The target is a protein containing a peptidase M15A C-terminal domain, and the sequence used here may be just one domain of it. The site of interest spans strands, short helices and loops, with a mix of aromatic, polar and charged side chains.

Target sequence: MLNKYFKRKEFACRCGCGTSTVDAELLQVVTDVREHFGVPVVITSGHRCAKHNANVGGAKNSMHLTGKAADIKVQGITPYRVWSYLTARYPNRYGIGSYQNFTHIDVRDGCARW

The binder is a 70-residue minibinder, and its starting version has no reliably modelled position on the target.

Starting binder: QLNENERRVEDAKGNRFLIRREPAGPNGIYKARVYKLDAAGEPEEIYRAKDDNVAAVISDAIDEAQRRYA

Backbone model:
Amino acid sequence: MLNKYFKRKEFACRCGCGTSTVDAELLQVVTDVREHFGVPVVITSGHRCAKHNANVGGAKNSMHLTGKAADIKVQGITPYRVWSYLTARYPNRYGIGSYQNFTHIDVRDGCARW
Amino acid sequence: QLNENERRVEDAKGNRFLIRREPAGPNGIYKARVYKLDAAGEPEEIYRAKDDNVAAVISDAIDEAQRRYA
């Protein structure tokens, strides 16, 4: 277990290579979401290995490569409510995006909202 | 809910960016075009992004734009 809520494998690259880098700051943010809402958080996308990233033509500086990004689904909570919480909690930090079926969070240097 | 195919972002310096994502092609790869808007609102394409992850194609494109105009 990375902590009492999350196992490292939940962040593993979806290509099946077995790598699962998780940045400590990202882990703290998703743990904050888990504690705030009090319900399970599913990591729908986390780490991406260099081979998979190259195969899809992904950005060479992708935050998924260094475990600094996650797409999450909070059970019973809309992606917009998750986005609203994160935005209010971290008003000048991180990249936070709302999608129909999940919320994106990354621990970039800087601030971006979408 | 915002339009998932088009996003607008403004940075702390007032730079305005527009990101337009195309639907995934038959191979499952999303493409996005990134524009910087000038003072009159005219777009100039500055970057093209690809990714099989619908969120990553946008998030990484925003990050690249922010790095270029930091």
């Amino acid at each position: 277990m990375l902590n009492k809520y999350f196992k490292r494998k939940e962040f593993a690259c979806r290509c099946g290579c077995g790598t699962s880098t998780v940045d400590a700051e990202l882990l703290q943010v998703v743990t904050d979401v888990r504690e705030h809402f009090g319900v399970p958080v599913v990591i729908t996308s986390g780490h991406r290995c260099a081979k998979h990233n190259a195969n899809v033509g992904g950005a060479k500086n992708s935050m998924h490569l260094t475990g600094k990004a996650a797409d999450i689904k909070v059970q019973g909570i809309t992606p917009y409510r998750v986005w609203s919480y994160l935005t209010a909690r971290y008003p000048n930090r991180y990249g936070i995006g709302s999608y129909q079926n999940f919320t994106h969070i990354d621990v970039r240097d800087g601030c971006a909202r979408w | 809910q915002l339009n998932e195919n088009e996003r607008r972002v403004e940075d702390a310096k007032g730079n305005r960016f527009l990101i337009r994502r195309e639907p995934a092609g038959p191979n499952g790869i999303y493409k996005a075009r990134v524009y910087k808007l000038d003072a009159a609102g005219e777009p100039e394409e500055i970057y093209r992004a690809k990714d099989d992850n619908v969120a990553a194609v946008i998030s990484d494109a925003i990050d690249e734009a922010q790095r270029r105009y930091a």

Every structure and binding effect below comes from computation, and none from experiment. Swaps are always in the binder, and each variant is built on and compared with the current lead, initially the starting design.

## Variant 1

Problem: What do V9Y in the first strand and D63A and Q66R in the helix do?

Solution: They are predicted to be deleterious. The helix loses an acid and gains a base, but neither version docks convincingly, so contacts cannot explain the drop.

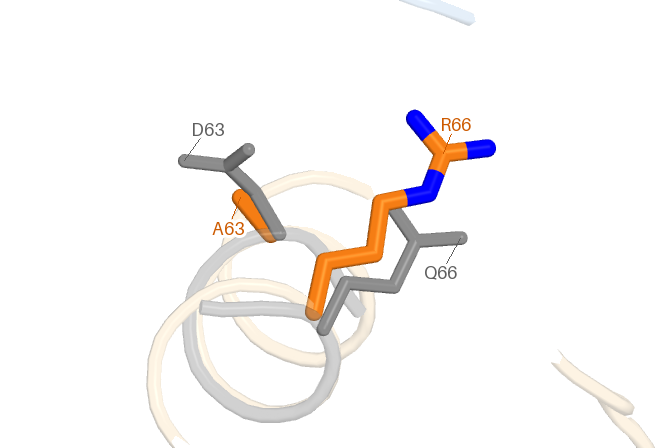
Q66R and D63A, with the old binder laid onto the new pose, old side chains gray and new ones orange; target residues, blue in these close-ups, are too distant to appear. The close-ups each come from a single predicted structure, whose polar contacts are dashed; a bond that most other predictions lack is treated as absent in the text.

## Variant 2

Problem: How does the binder fare with I29V in a loop, K50L in the fourth strand and R67H in the helix?

Solution: The modelled interaction gets weaker. Two long, positive side chains give way to largely uncharged ones, and the binder's placement remains uncertain.

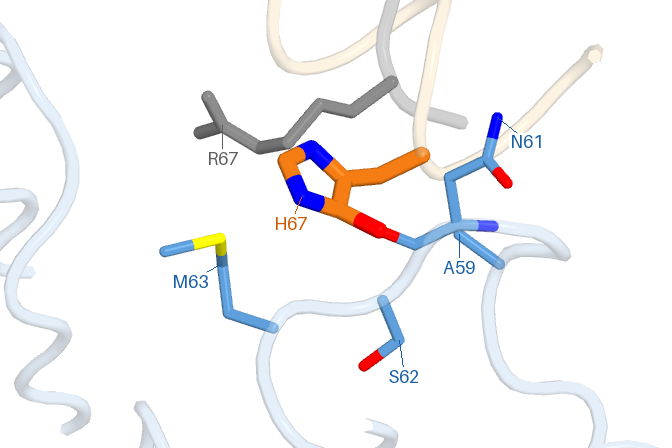
R67H with target A59, N61, S62 and M63, the old binder laid onto the new pose.

## Variant 3

Problem: What follows from Q1E at the N-terminus, Y47F in the fourth strand and D63R in the helix?

Solution: The predicted effect is deleterious. Adding an acid, removing a hydroxyl and reversing a helix charge yields no dependable pose.

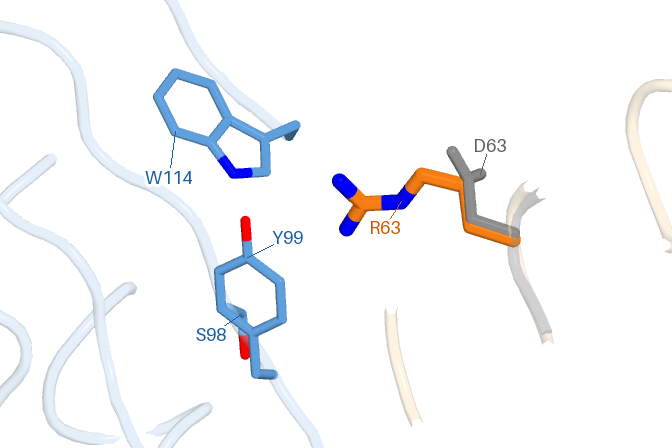
D63R with target S98, Y99 and W114, the old binder laid onto the new pose.

## Variant 4

Problem: What about the loop swaps I29L and D52Y, with E64R in the helix?

Solution: Modelled binding weakens. Two acids give way to an aromatic ring and a base, with no trustworthy interface to interpret.

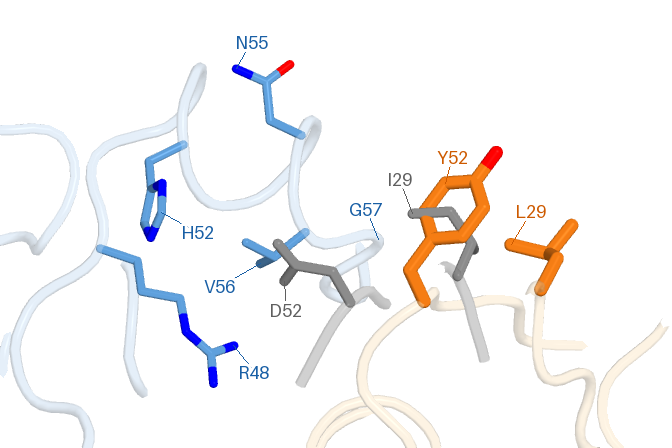
D52Y and I29L with target R48, H52, N55, V56 and G57.

## Variant 5

Problem: What happens with Q1P and I29R in loops, R16E in the second strand and S59A in the helix?

Solution: This set is predicted to be deleterious. It shifts charges and removes a helix hydroxyl, leaving the docking unresolved.

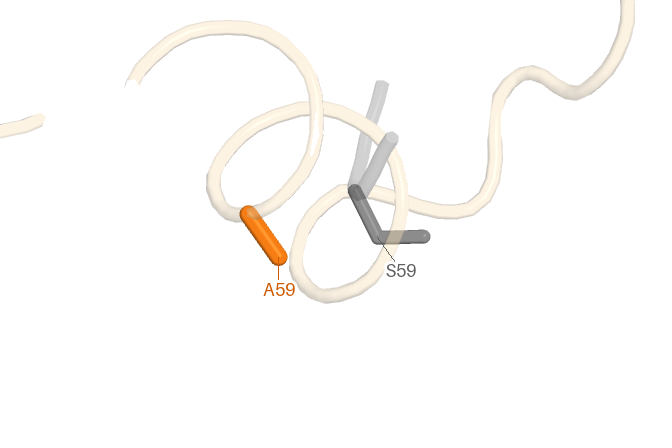
S59A, the old binder laid onto the new pose, with no target residue in range.

## Variant 6

Problem: How does E4R, in the opening loop, combine with A55I in the helix?

Solution: The computed interaction gets weaker. One swap reverses a charge and the other adds branched bulk, but without a credible pose neither can be blamed.

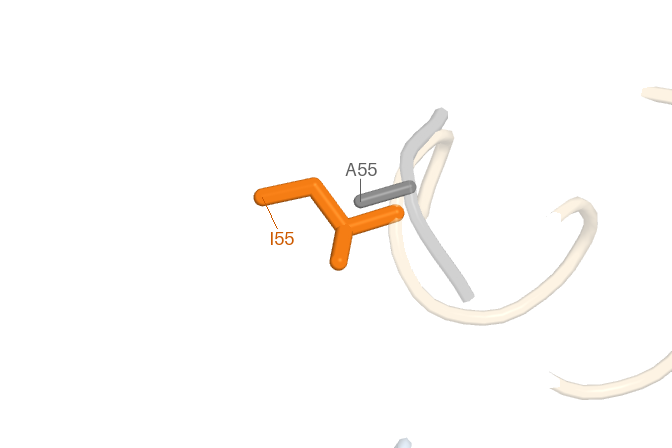
A55I, the old binder laid onto the new pose, with no target residue nearby.

## Variant 7

Problem: What do the strand swaps R7E and K50M bring?

Solution: They bring a weaker modelled interaction. Both remove a positive charge, and the binder still finds no clear position.

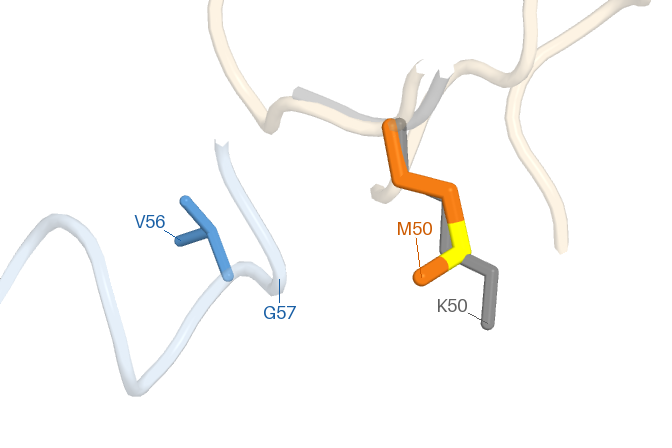
K50M with target V56 and G57.

## Variant 8

Problem: What if Q1P and S59A accompany the strand swaps R7V and Y47R?

Solution: The prediction is deleterious. One strand loses an arginine and another gains one, with no reliable contacts to show what matters.

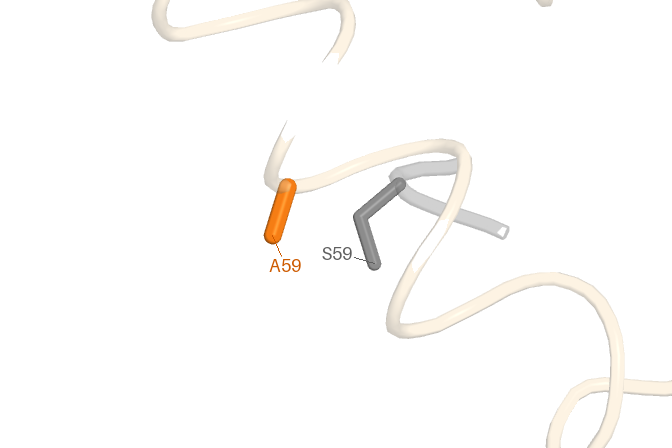
S59A, the old binder laid onto the new pose, with no target residue close enough to draw.

## Variant 9

Problem: How do D52N in a loop and E64K in the helix perform?

Solution: Predicted binding falls. The binder becomes more positive, and its placement stays in doubt.

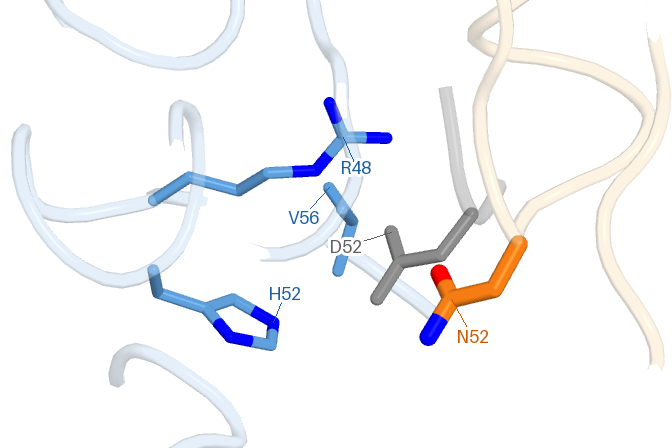
D52N with target R48, H52 and V56.

## Variant 10

Problem: What comes of L2A near the N-terminus, plus D51E, D52H and N53S just before the helix?

Solution: The combination is predicted to be deleterious. Reworking this polar stretch gives no convincing complex, so the starting design remains the current lead.

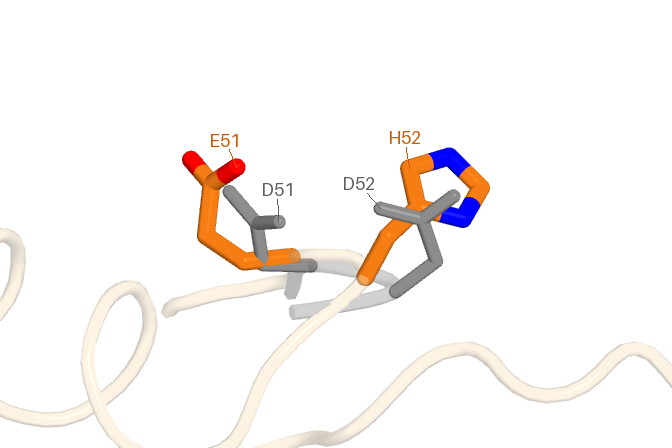
D51E and D52H, the old binder laid onto the new pose, with no target residue in range.

## Variant 11

Problem: What do E4D and A12G in loops do alongside R7K in the first strand?

Solution: The modelled interaction gets much stronger, and this becomes the current lead. A well-defined pose appears. Binder D4 lies against target Y99 and Q100 and hydrogen-bonds to the Q100 backbone. Binder K7 bonds to the backbone of target S98 and rests on Y99 and W114, while binder G12 makes a backbone-to-backbone hydrogen bond with target C111.

Both charges are preserved, which suggests that geometry matters. Lysine offers a slim hydrocarbon stem to the rings, and glycine may let the loop bend toward its partner. No swap is tested alone, so the credit is shared.

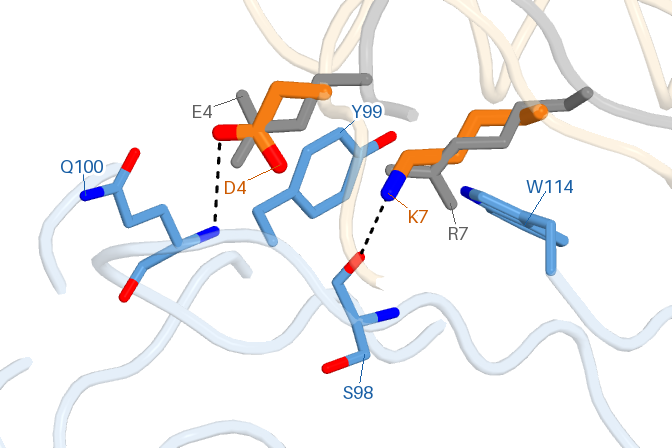
R7K and E4D with target S98, Y99, Q100 and W114.

## Variant 12

Problem: How do L2V and D4Q in the opening loop, K50V in the fourth strand and S59H in the helix fare?

Solution: They are predicted to be strongly deleterious, and the defined pose disappears. In the current lead, binder L2 has no lasting contact, but D4 holds target Y99 and Q100, and K50 touches target G57. Binder S59 nestles against target H104 and W114, its backbone bonding to R108. Histidine may be too bulky there, although the other swaps could contribute.

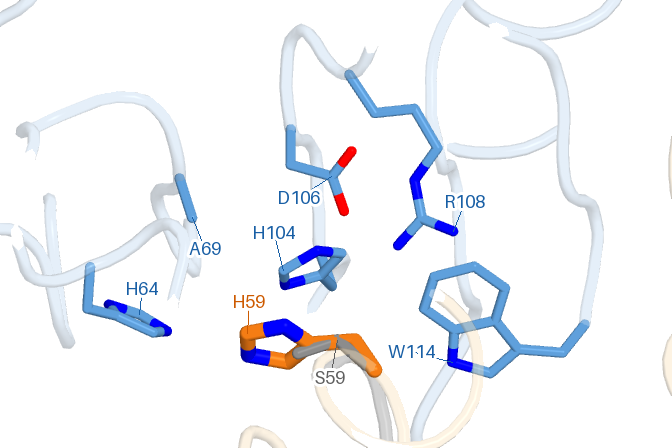
S59H with target H64, H104, D106, R108 and W114.

## Variant 13

Problem: What is the effect of D4G, together with D60F and R67G in the helix?

Solution: Modelled binding weakens sharply, and the placement becomes unreliable. All three original residues touch the target: D4 at Y99 and Q100, R67 at N61, and D60 at A59 and S62. Binder D60 also hydrogen-bonds to target S62 and the M63 backbone, which a phenylalanine side chain cannot do. Glycine may additionally loosen the helix.

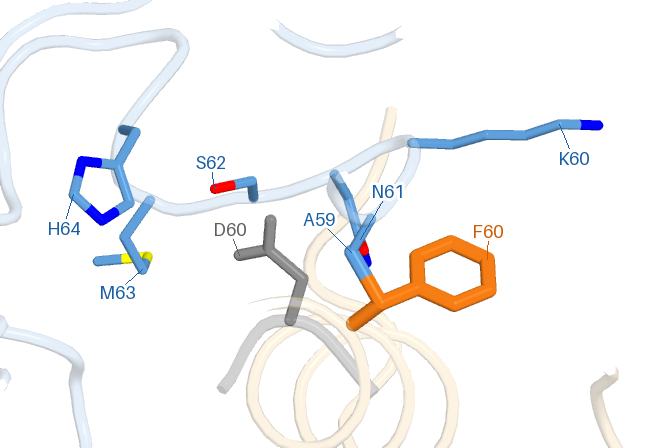
D60F with target A59, N61, S62, M63 and H64.

## Variant 14

Problem: What happens with the strand swaps R8I and K50E?

Solution: The pair is predicted to be highly deleterious, and no clear pose survives. Binder R8 only grazes target R113 and W114, and K50 leans on target G57. These modest contacts do not explain so large a loss, though removing positive charge may play a part.

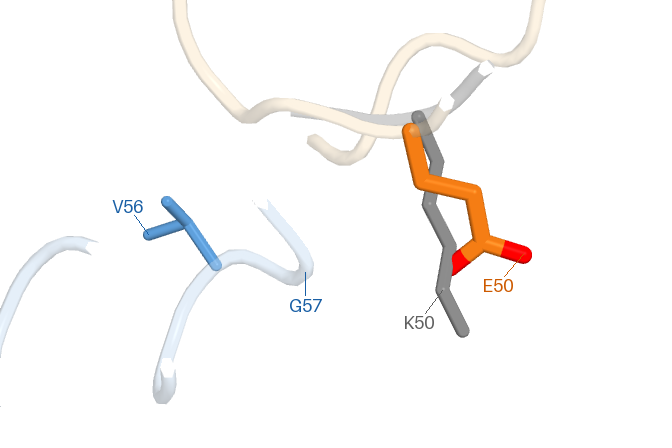
K50E with target V56 and G57.

## Variant 15

Problem: What about K50R in the fourth strand with A55S in the helix?

Solution: This pair is predicted to be strongly beneficial and is carried into the current lead. Binder R50 keeps both the lysine's charge and its contact with target G57. Binder S55 stays against target F102, as alanine does, and adds hydrogen bonds to target D71 and H104. A small hydroxyl plausibly suits these polar neighbours, although the arginine's share cannot be separated out.

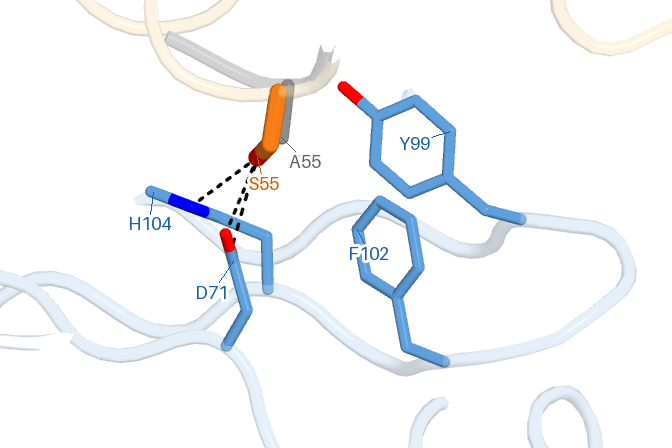
A55S with target D71, Y99, F102 and H104.

## Variant 16

Problem: How does D51G in the fourth strand work with the helix swaps S59H, D60N and D63M?

Solution: The computed interaction gets far weaker, and the docking turns uncertain. Glycine cannot keep binder D51's salt bridge to target R48. Asparagine removes the charge from binder D60, which bonds to target S62 and M63, and methionine replaces binder D63 beside target M63. S59H again accompanies a large loss, consistent with crowding near target H104 and W114, but it is never isolated.

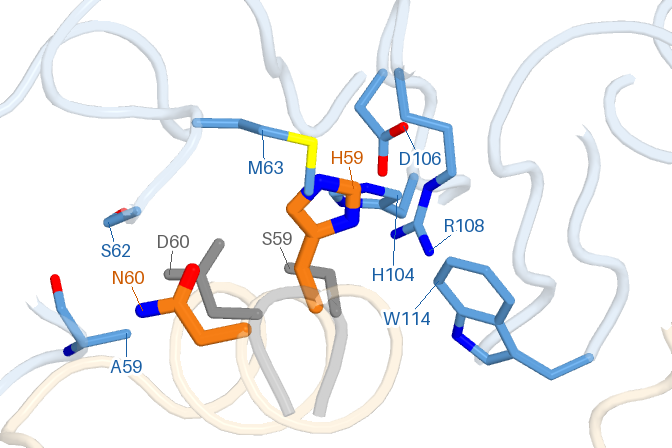
S59H and D60N with target S62, M63, H104, R108 and W114, the variant laid onto the earlier design's pose.

## Variant 17

Problem: What do R21V in the second strand and A56I, I62V and D63A in the helix do?

Solution: They are predicted to be beneficial, and all four join the current lead. Binder A56 only brushes target R48 and H64, whereas the larger I56 settles against H64. Binder V62 keeps the contact with target W114 and adds R108. Binder V21 gives up a faint touch on target Y99, and A63 exchanges firmer contact with target M63 for glancing ones with M63 and R108.

Elsewhere, binder Q1 gains contact with target W114, and R67 a hydrogen bond to target N61. Binder N53 and S55 lose their bonds to target S45 and H104 respectively, and V54 leaves target F102. Better helix packing may outweigh these losses. D63A also appears in the weaker variant 1, so its own value is unclear.

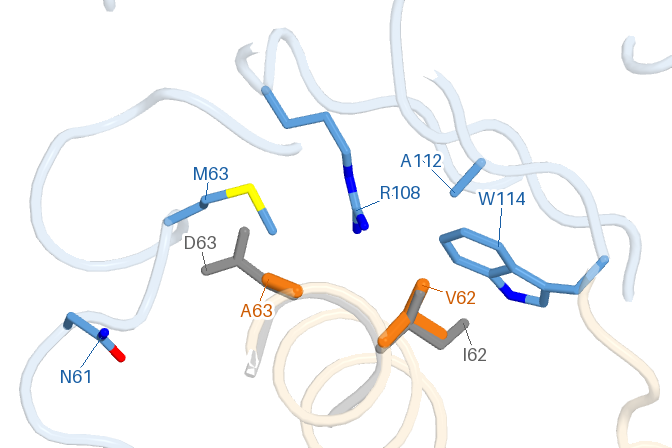
I62V and D63A with target N61, M63, R108, A112 and W114.

## What the target wants

The best design combines the swaps of variants 11, 15 and 17. It has a confidently modelled interface and is predicted to bind far better than the start.

Final binder: QLNDNEKRVEDGKGNRFLIRVEPAGPNGIYKARVYKLDAAGEPEEIYRARDDNVSIVISDAVAEAQRRYA

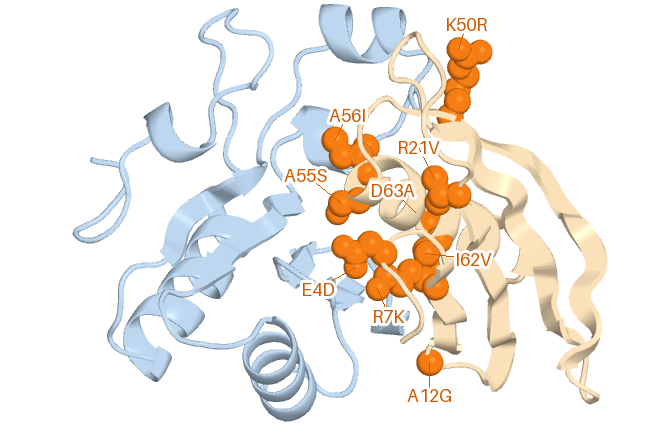
The final complex, with the target pale blue, the binder pale orange and side chains that differ from the start as orange spheres.

The predictions favor a binder that covers target Y99 and W114, using K7 and I58 against both, and Q1, V9, S59 and V62 around W114. Backbone hydrogen bonds from binder E10 and G12 to target R113 and C111 secure the edge, while a short acid at binder position 4 reaches the Q100 backbone.

Along the binder's helix, they favor small serines at 55 and 59, near target D71 and H104 respectively, and a branched hydrophobe at 56 against target H64. Polar side chains anchor the rest: binder D60 to target S62 and M63, Q66 to R108 and C111, and R67 to N61. Before the helix, binder D51 and D52 form salt bridges with target R48, a long basic residue at 50 lies on target G57, and I29 meets target V56.

The predictions disfavor variants with histidine at binder position 59, or without the acids at 4, 51, 52 and 60 or the positive charges at 7 and 50. Every swap is tested in company, so these preferences are inferences from combinations.